Engineer: The target is aminoglycoside 6'-N-acetyltransferase from Companilactobacillus: MPKMAEALLVIDMQKALQYSYNFNDLINNINHRIDEYRQANLPIIFIQHHDQDLERDSDLWQLSDKLDRKDDDRIVEKTHPNAFYKTDLEKVLKDNGIKTIEICGAQTEYCCNATIIMAHGLGYKIIMEHDMTTTFDNNYMIAENTISFFENIWDQKYVTFQ

The starting design is an 88-residue minibinder: EIKVKTNNGRYVEATIITEDEDGDIEIEIRYKTSKGKEIFATLEYKDGKLSIVSVKDENGSPVDLSFRAELILRYIGQRAIEEYLKEK

Modelled complex:
């Protein structure tokens, strides 16, 4: 049974990303983890991105309907890849005494990476399970390779994998 | 032309440009950015995968997209391909 952090951060599982690599399988795995955090009465924080290209309140901006989100779950909105930048995220974490977080979501090389690096720099301990992020194929490598590449960068330097 | 519903309920049109003997499909999306700039994105559907081939402004000059704008184009392209193949 994977160890839980003090909070689960679910990054940008929004409708705009529905065609990313293994999105439906990832949602199922994230929902399973959400259920574990709920049973332990530990907080789940959803991060939701908007900008001029992914407008707030647009259809594609919405969190995926398949995500096991409840109305009283905390949502932190962001406008940059780094979920701490110009957001309430650190205030939410500090107000609840959270020093260890678990991260999952999308996109591996953008918002997940930026948030992981910043959280580590701010002194948070980060845990993750493998294959709990996703992205698209890009001009350099298929999505699967990007996920593996970034997990290798994170492992034992920024993140404790389990 | 295939109409795809996007942000704020607006429709964006995708045009099938070519379909070759191997079944590879090229589509063009005429998309207006949040700043009002028109761009013309060419996408290719091959072996069940969609890729962005080029993005140009109205003068034919290349345009660099933010990764979020790229997400919107990928969504539009995927929806257009699905509708096109459904109608065949």

Where does it sit?

Analyst: Its helix lies against target residues L17, Y19, L60, Y110 and F136, with acidic loops around D53 and D137 on either side. Every structure and binding effect here is computed rather than observed.

Engineer: Binder R68 pairs with the target's D12 and hydrogen-bonds to its H49, while binder A69 rests on target D53. Is R68Q/A69K good or bad for binding?

Analyst: Bad, by prediction, and no reliable pose emerges. Glutamine may fill the arginine's space poorly, or lysine may crowd the neighboring loop.

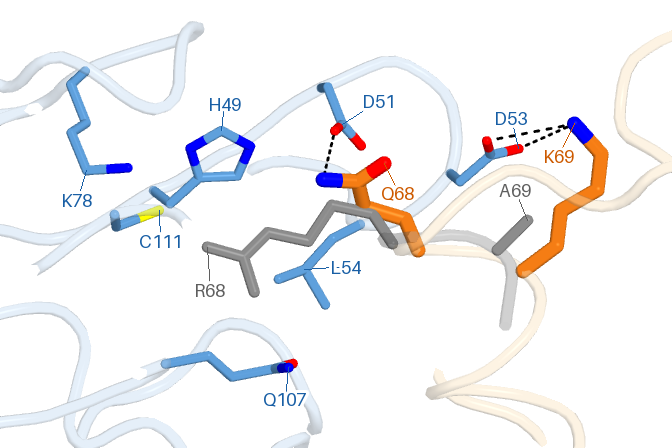
R68Q/A69K near target H49, D51 and D53, with old side chains gray, new ones orange and target residues blue. These views use one predicted model apiece and draw its polar contacts as dashes; the discussion ignores those that don't recur across predictions.

Engineer: Is N7Y/R68H/Y75F a neutral change? Besides R68, it replaces N7, which touches the target's S58, and Y75, which lies against its Q18, Y19 and L60.

Analyst: No, it's predicted to be detrimental. The binder's placement is uncertain, so contacts can't identify the cause.

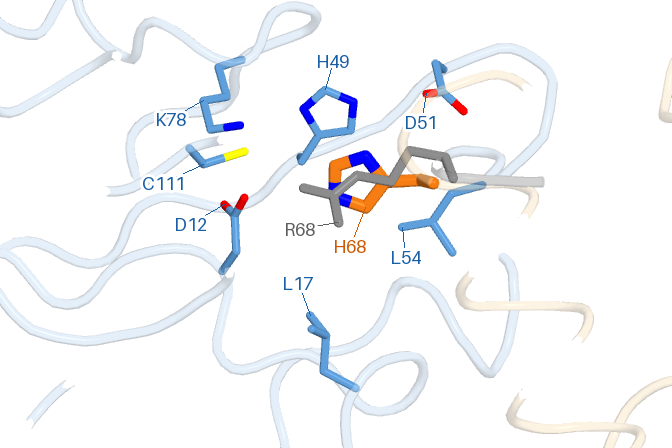
R68H beside target D12, H49 and D51.

Engineer: Binder F67 contacts target P81, Y110 and C111. Might F67L/A69E/Y75W be expected to bind more poorly?

Analyst: Yes, much poorer binding is expected, without a dependable pose. Glutamate could repel the target's D53, and either ring replacement could spoil the fit.

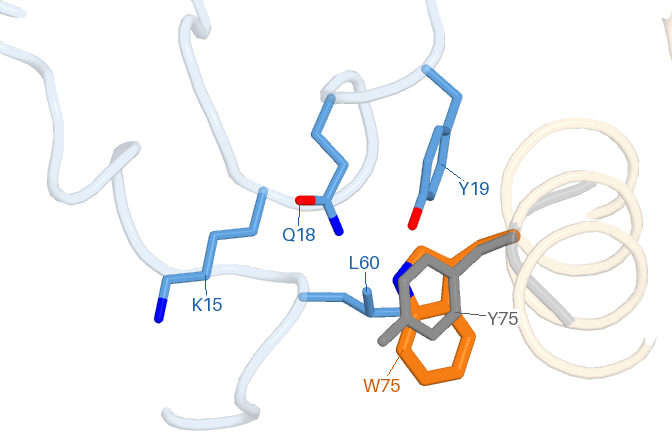
Y75W beside target Q18, Y19 and L60.

Engineer: Binder N8 hydrogen-bonds to target E55. Should N8Y/A69K be avoided?

Analyst: Yes, predicted binding drops sharply, and the arrangement is unresolved. A69K appears in two losing candidates, though never alone. The starting design remains the current lead.

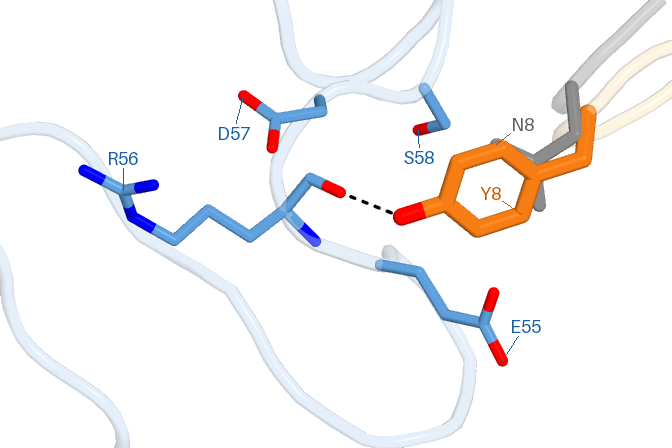
N8Y near target E55, D57 and S58.

Engineer: Would T6I/N8L/K49R/Q78F be worth keeping? T6 has no stable contact, N8 has that hydrogen bond, K49 pairs with the target's D137, and Q78 touches its Y19.

Analyst: Yes, predicted binding improves greatly, and all four enter the current lead. I6 still has no stable partner, but L8 meets the target's L60. R49 forms salt bridges with its D137 and E144 and leans on I142, while F78 contacts both Y19 and F136. Arginine's broad charged tip and the added nonpolar surface plausibly help, though the credit can't be divided.

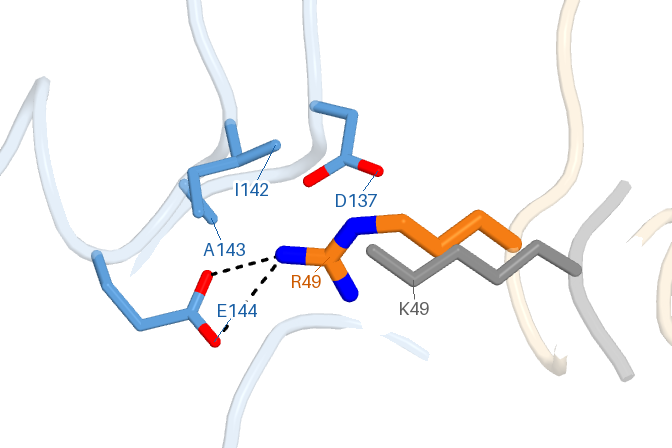
K49R beside target D137, I142 and E144.

Engineer: Briefly, A69S/F78V and binding? Those positions touch target D53 and the Y19, F136 pair, respectively.

Analyst: It's predicted to impair binding severely. S69 gains a hydrogen bond to target D53, but V78 no longer reaches F136, and binder R49 loses both salt bridges. Valine is probably too short to span the two rings.

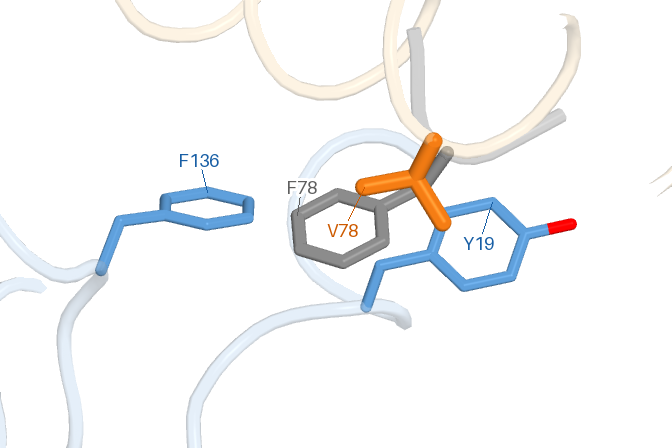
F78V beside target Y19 and F136.

Engineer: Good or bad: Y31W/R49M/R74Q/E82K? Y31 grazes the target's D53, R49 holds its acidic pair, R74 contacts F136 and the D137 backbone, and E82 hydrogen-bonds to Y19.

Analyst: Very bad in the prediction, with no trustworthy pose. Methionine can't form salt bridges, which may matter, but three other substitutions accompany it.

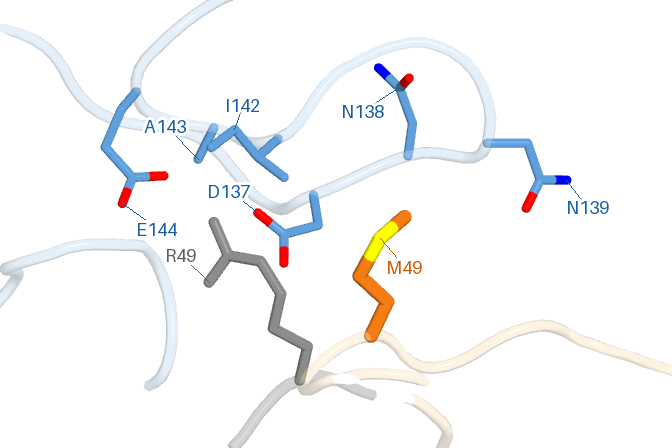
R49M near target D137, I142 and E144.

Engineer: Is R49Y/L71F/Y75W/F78I neutral? L71 sits against target A16 and L17, Y75 now hydrogen-bonds to target Q18, and R49 and F78 have the partners described.

Analyst: No, it's predicted to be strongly detrimental, and the binder finds no clear placement. Lost charge at 49, larger rings at 71 and 75, or the missing ring at 78 could each contribute.

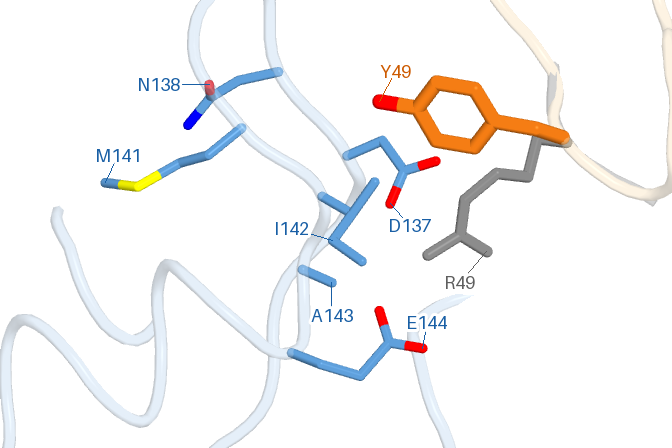
R49Y, laid onto the earlier design's pose, near target D137, I142 and E144.

Engineer: Might V63I/F67Y/R68I be predicted to bind more poorly? V63 has no lasting contact and F67 touches target Y110. R68 now pairs with the target's D51 but lies near its positively charged K78.

Analyst: No, it's expected to bind better, and it becomes the current lead. Y67 contacts target P81, Y110 and C111, I68 nestles against H49, D51, D53 and L54, and I63 stays unengaged. The salt bridge is evidently dispensable. Since the glutamine and histidine candidates fare worse, nonpolar fit at 68 seems a likelier explanation than charge removal alone.

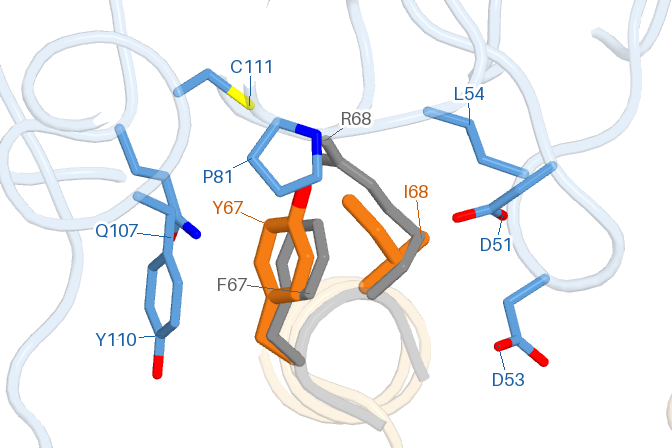
R68I and F67Y among target D51, D53, L54, P81 and Y110.

Engineer: Should N7G/L71V be avoided? N7 now lacks a regular partner, and L71 touches target A16, L17, Q107 and F136.

Analyst: No, it boosts predicted binding, and both join the current lead. V71 keeps those contacts except Q107, and G7 skims target S58. Nearby, binder K5 pairs with target D59, I6 reaches L60, and L8 moves from L60 to D57. Smaller side chains may let the binder settle more comfortably.

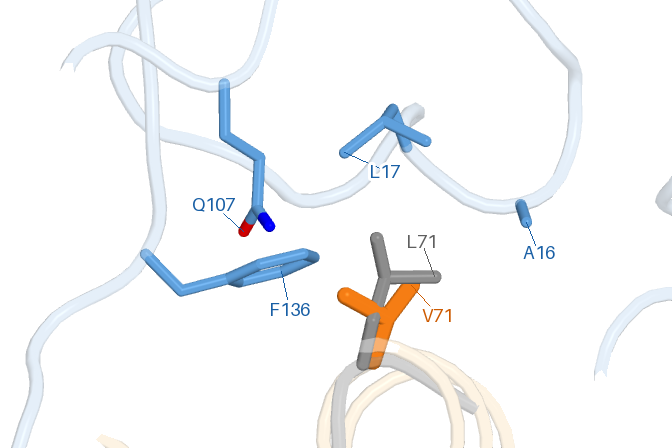
L71V beside target A16, L17, Q107 and F136.

Engineer: Would L8I/I52N/Y67F/A69R be worth adopting? L8 lies on the target's D57 and S58, I52 brushes N139, Y67 meets P81 and Y110, and A69 rests on D53.

Analyst: No, modelled binding declines. N52 makes a backbone hydrogen bond to target N139, R69 pairs with D53, and F67 adds H49 and C111. However, I8 only grazes target D59, and binder K5 loses its salt bridge. Those losses may outweigh the gains, but the contacts don't settle it.

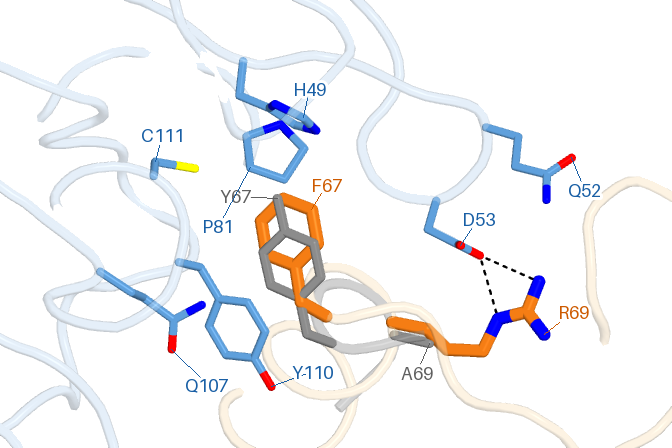
Y67F and A69R near target H49, D53, P81 and Y110.

Engineer: Briefly, L8K/E26S/K37Q/R74F and binding? L8 has those same partners, E26 and K37 have no steady ones, and R74 meets target F136 and the D137 backbone.

Analyst: Essentially no predicted effect, so the current lead stands. K8 just brushes target D59, and S26 and Q37 remain unengaged. F74 keeps the F136 contact without the hydrogen bond, suggesting that packing suffices there. Position 8 also loses its packing here, weakening that explanation for the previous decline.

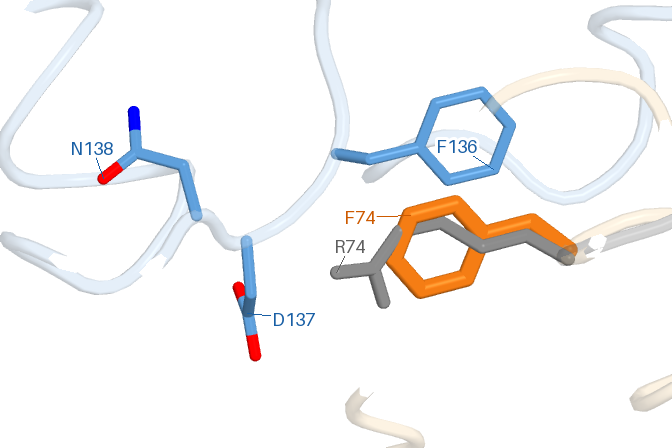
R74F beside target F136 and D137.

Engineer: Good or bad: Y67V/I68P/E82D? Y67 touches the target's P81 and Y110, I68 its H49 to L54 stretch, and E82 its Y19.

Analyst: Bad, as modelled. V67 retains only target Y110, P68 meets just D51 and Y110, and binder D82 loses the hydrogen bond to Y19. All three probably lack reach, and proline may also disturb the helix.

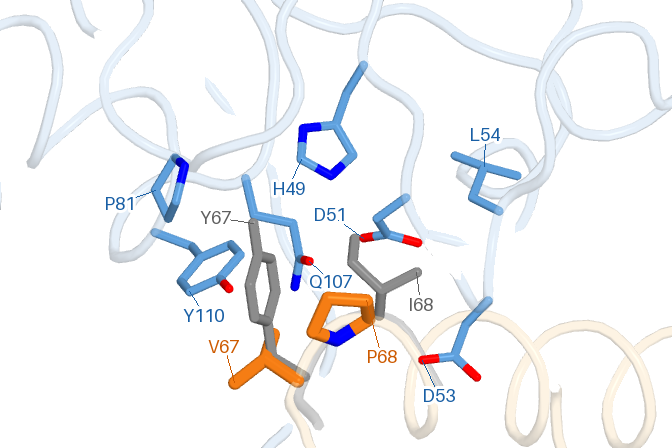
I68P and Y67V near target H49, D51, P81 and Y110.

Engineer: Is I6R/R49M neutral? I6 rests on the target's L60, and R49 bridges its D137 and E144 while touching I142.

Analyst: No, it's expected to be highly detrimental. R6 trades target L60 for a hydrogen bond to the D53 backbone, and M49 merely touches D137. Losing both a nonpolar contact and two salt bridges likely explains it.

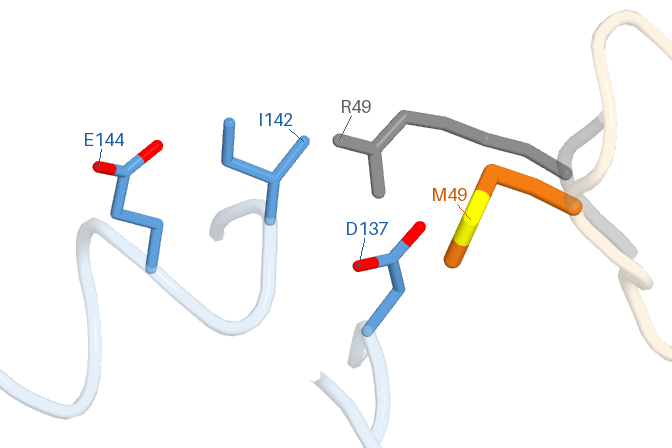
R49M beside target D137, I142 and E144.

Engineer: Might K37Q/A69I/R74F be expected to bind more poorly? K37 has no stable partner, A69 touches target D53, and R74 holds target F136 and the D137 backbone.

Analyst: No, predicted binding is similar, and the current lead stays. Q37 remains unengaged, I69 keeps target D53, and F74 keeps F136. Binder L8, S66 and I68 each lose a contact, apparently at little net cost. Position 69 thus seems able to take a larger nonpolar side chain.

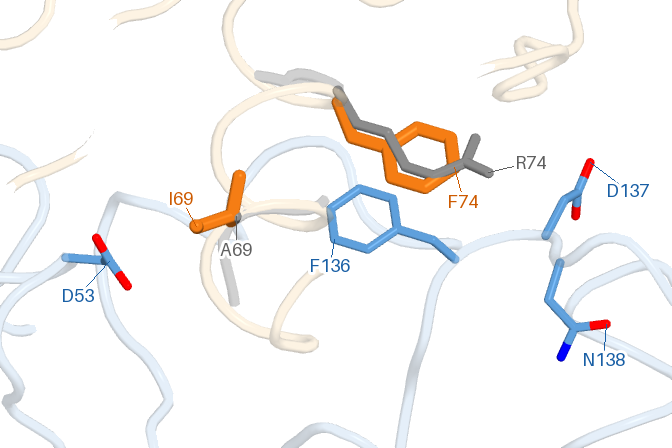
R74F and A69I near target D53, F136 and D137.

Engineer: Which design is best overall?

Analyst: The one carrying T6I/N7G/N8L/K49R/V63I/F67Y/R68I/L71V/Q78F, with a confidently modelled interface and far better predicted binding than the start: EIKVKIGLGRYVEATIITEDEDGDIEIEIRYKTSKGKEIFATLEYKDGRLSIVSVKDENGSPIDLSYIAEVILRYIGFRAIEEYLKEK

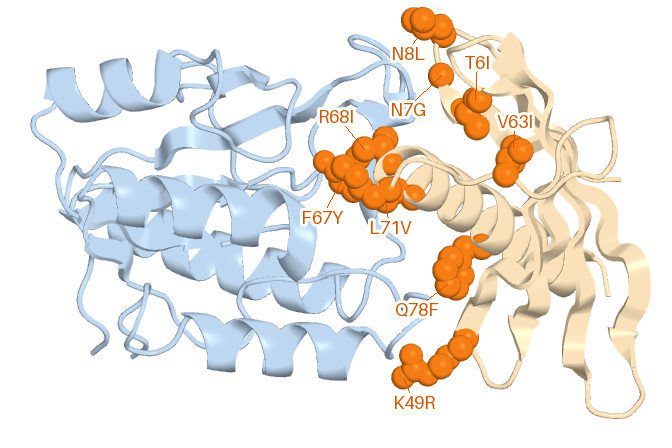
The final complex, with the target pale blue, the binder pale orange and side chains that differ from the start as orange spheres.

Engineer: What does this target want from a binder?

Analyst: The predictions favor a largely nonpolar helix face: tyrosine at 67 against the target's P81 and Y110, isoleucine at 68 against its H49 to L54 stretch, compact valine at 71 by L17, tyrosine at 75 by Q18 and L60, and phenylalanine at 78 spanning Y19 and F136. Around that face, they favor arginine at 49 for the target's D137 and E144, glutamate at 82 for Y19, and isoleucine at 6 for L60, followed by glycine. Position 74 accepts arginine or phenylalanine, and 69 alanine or isoleucine.

They disfavor removing the charge at 49, dropping the rings at 67 or 78, tryptophan at 75, proline at 68, and polar or charged residues at 69, even beside an acidic loop. Because substitutions always come in groups, each single preference remains an inference.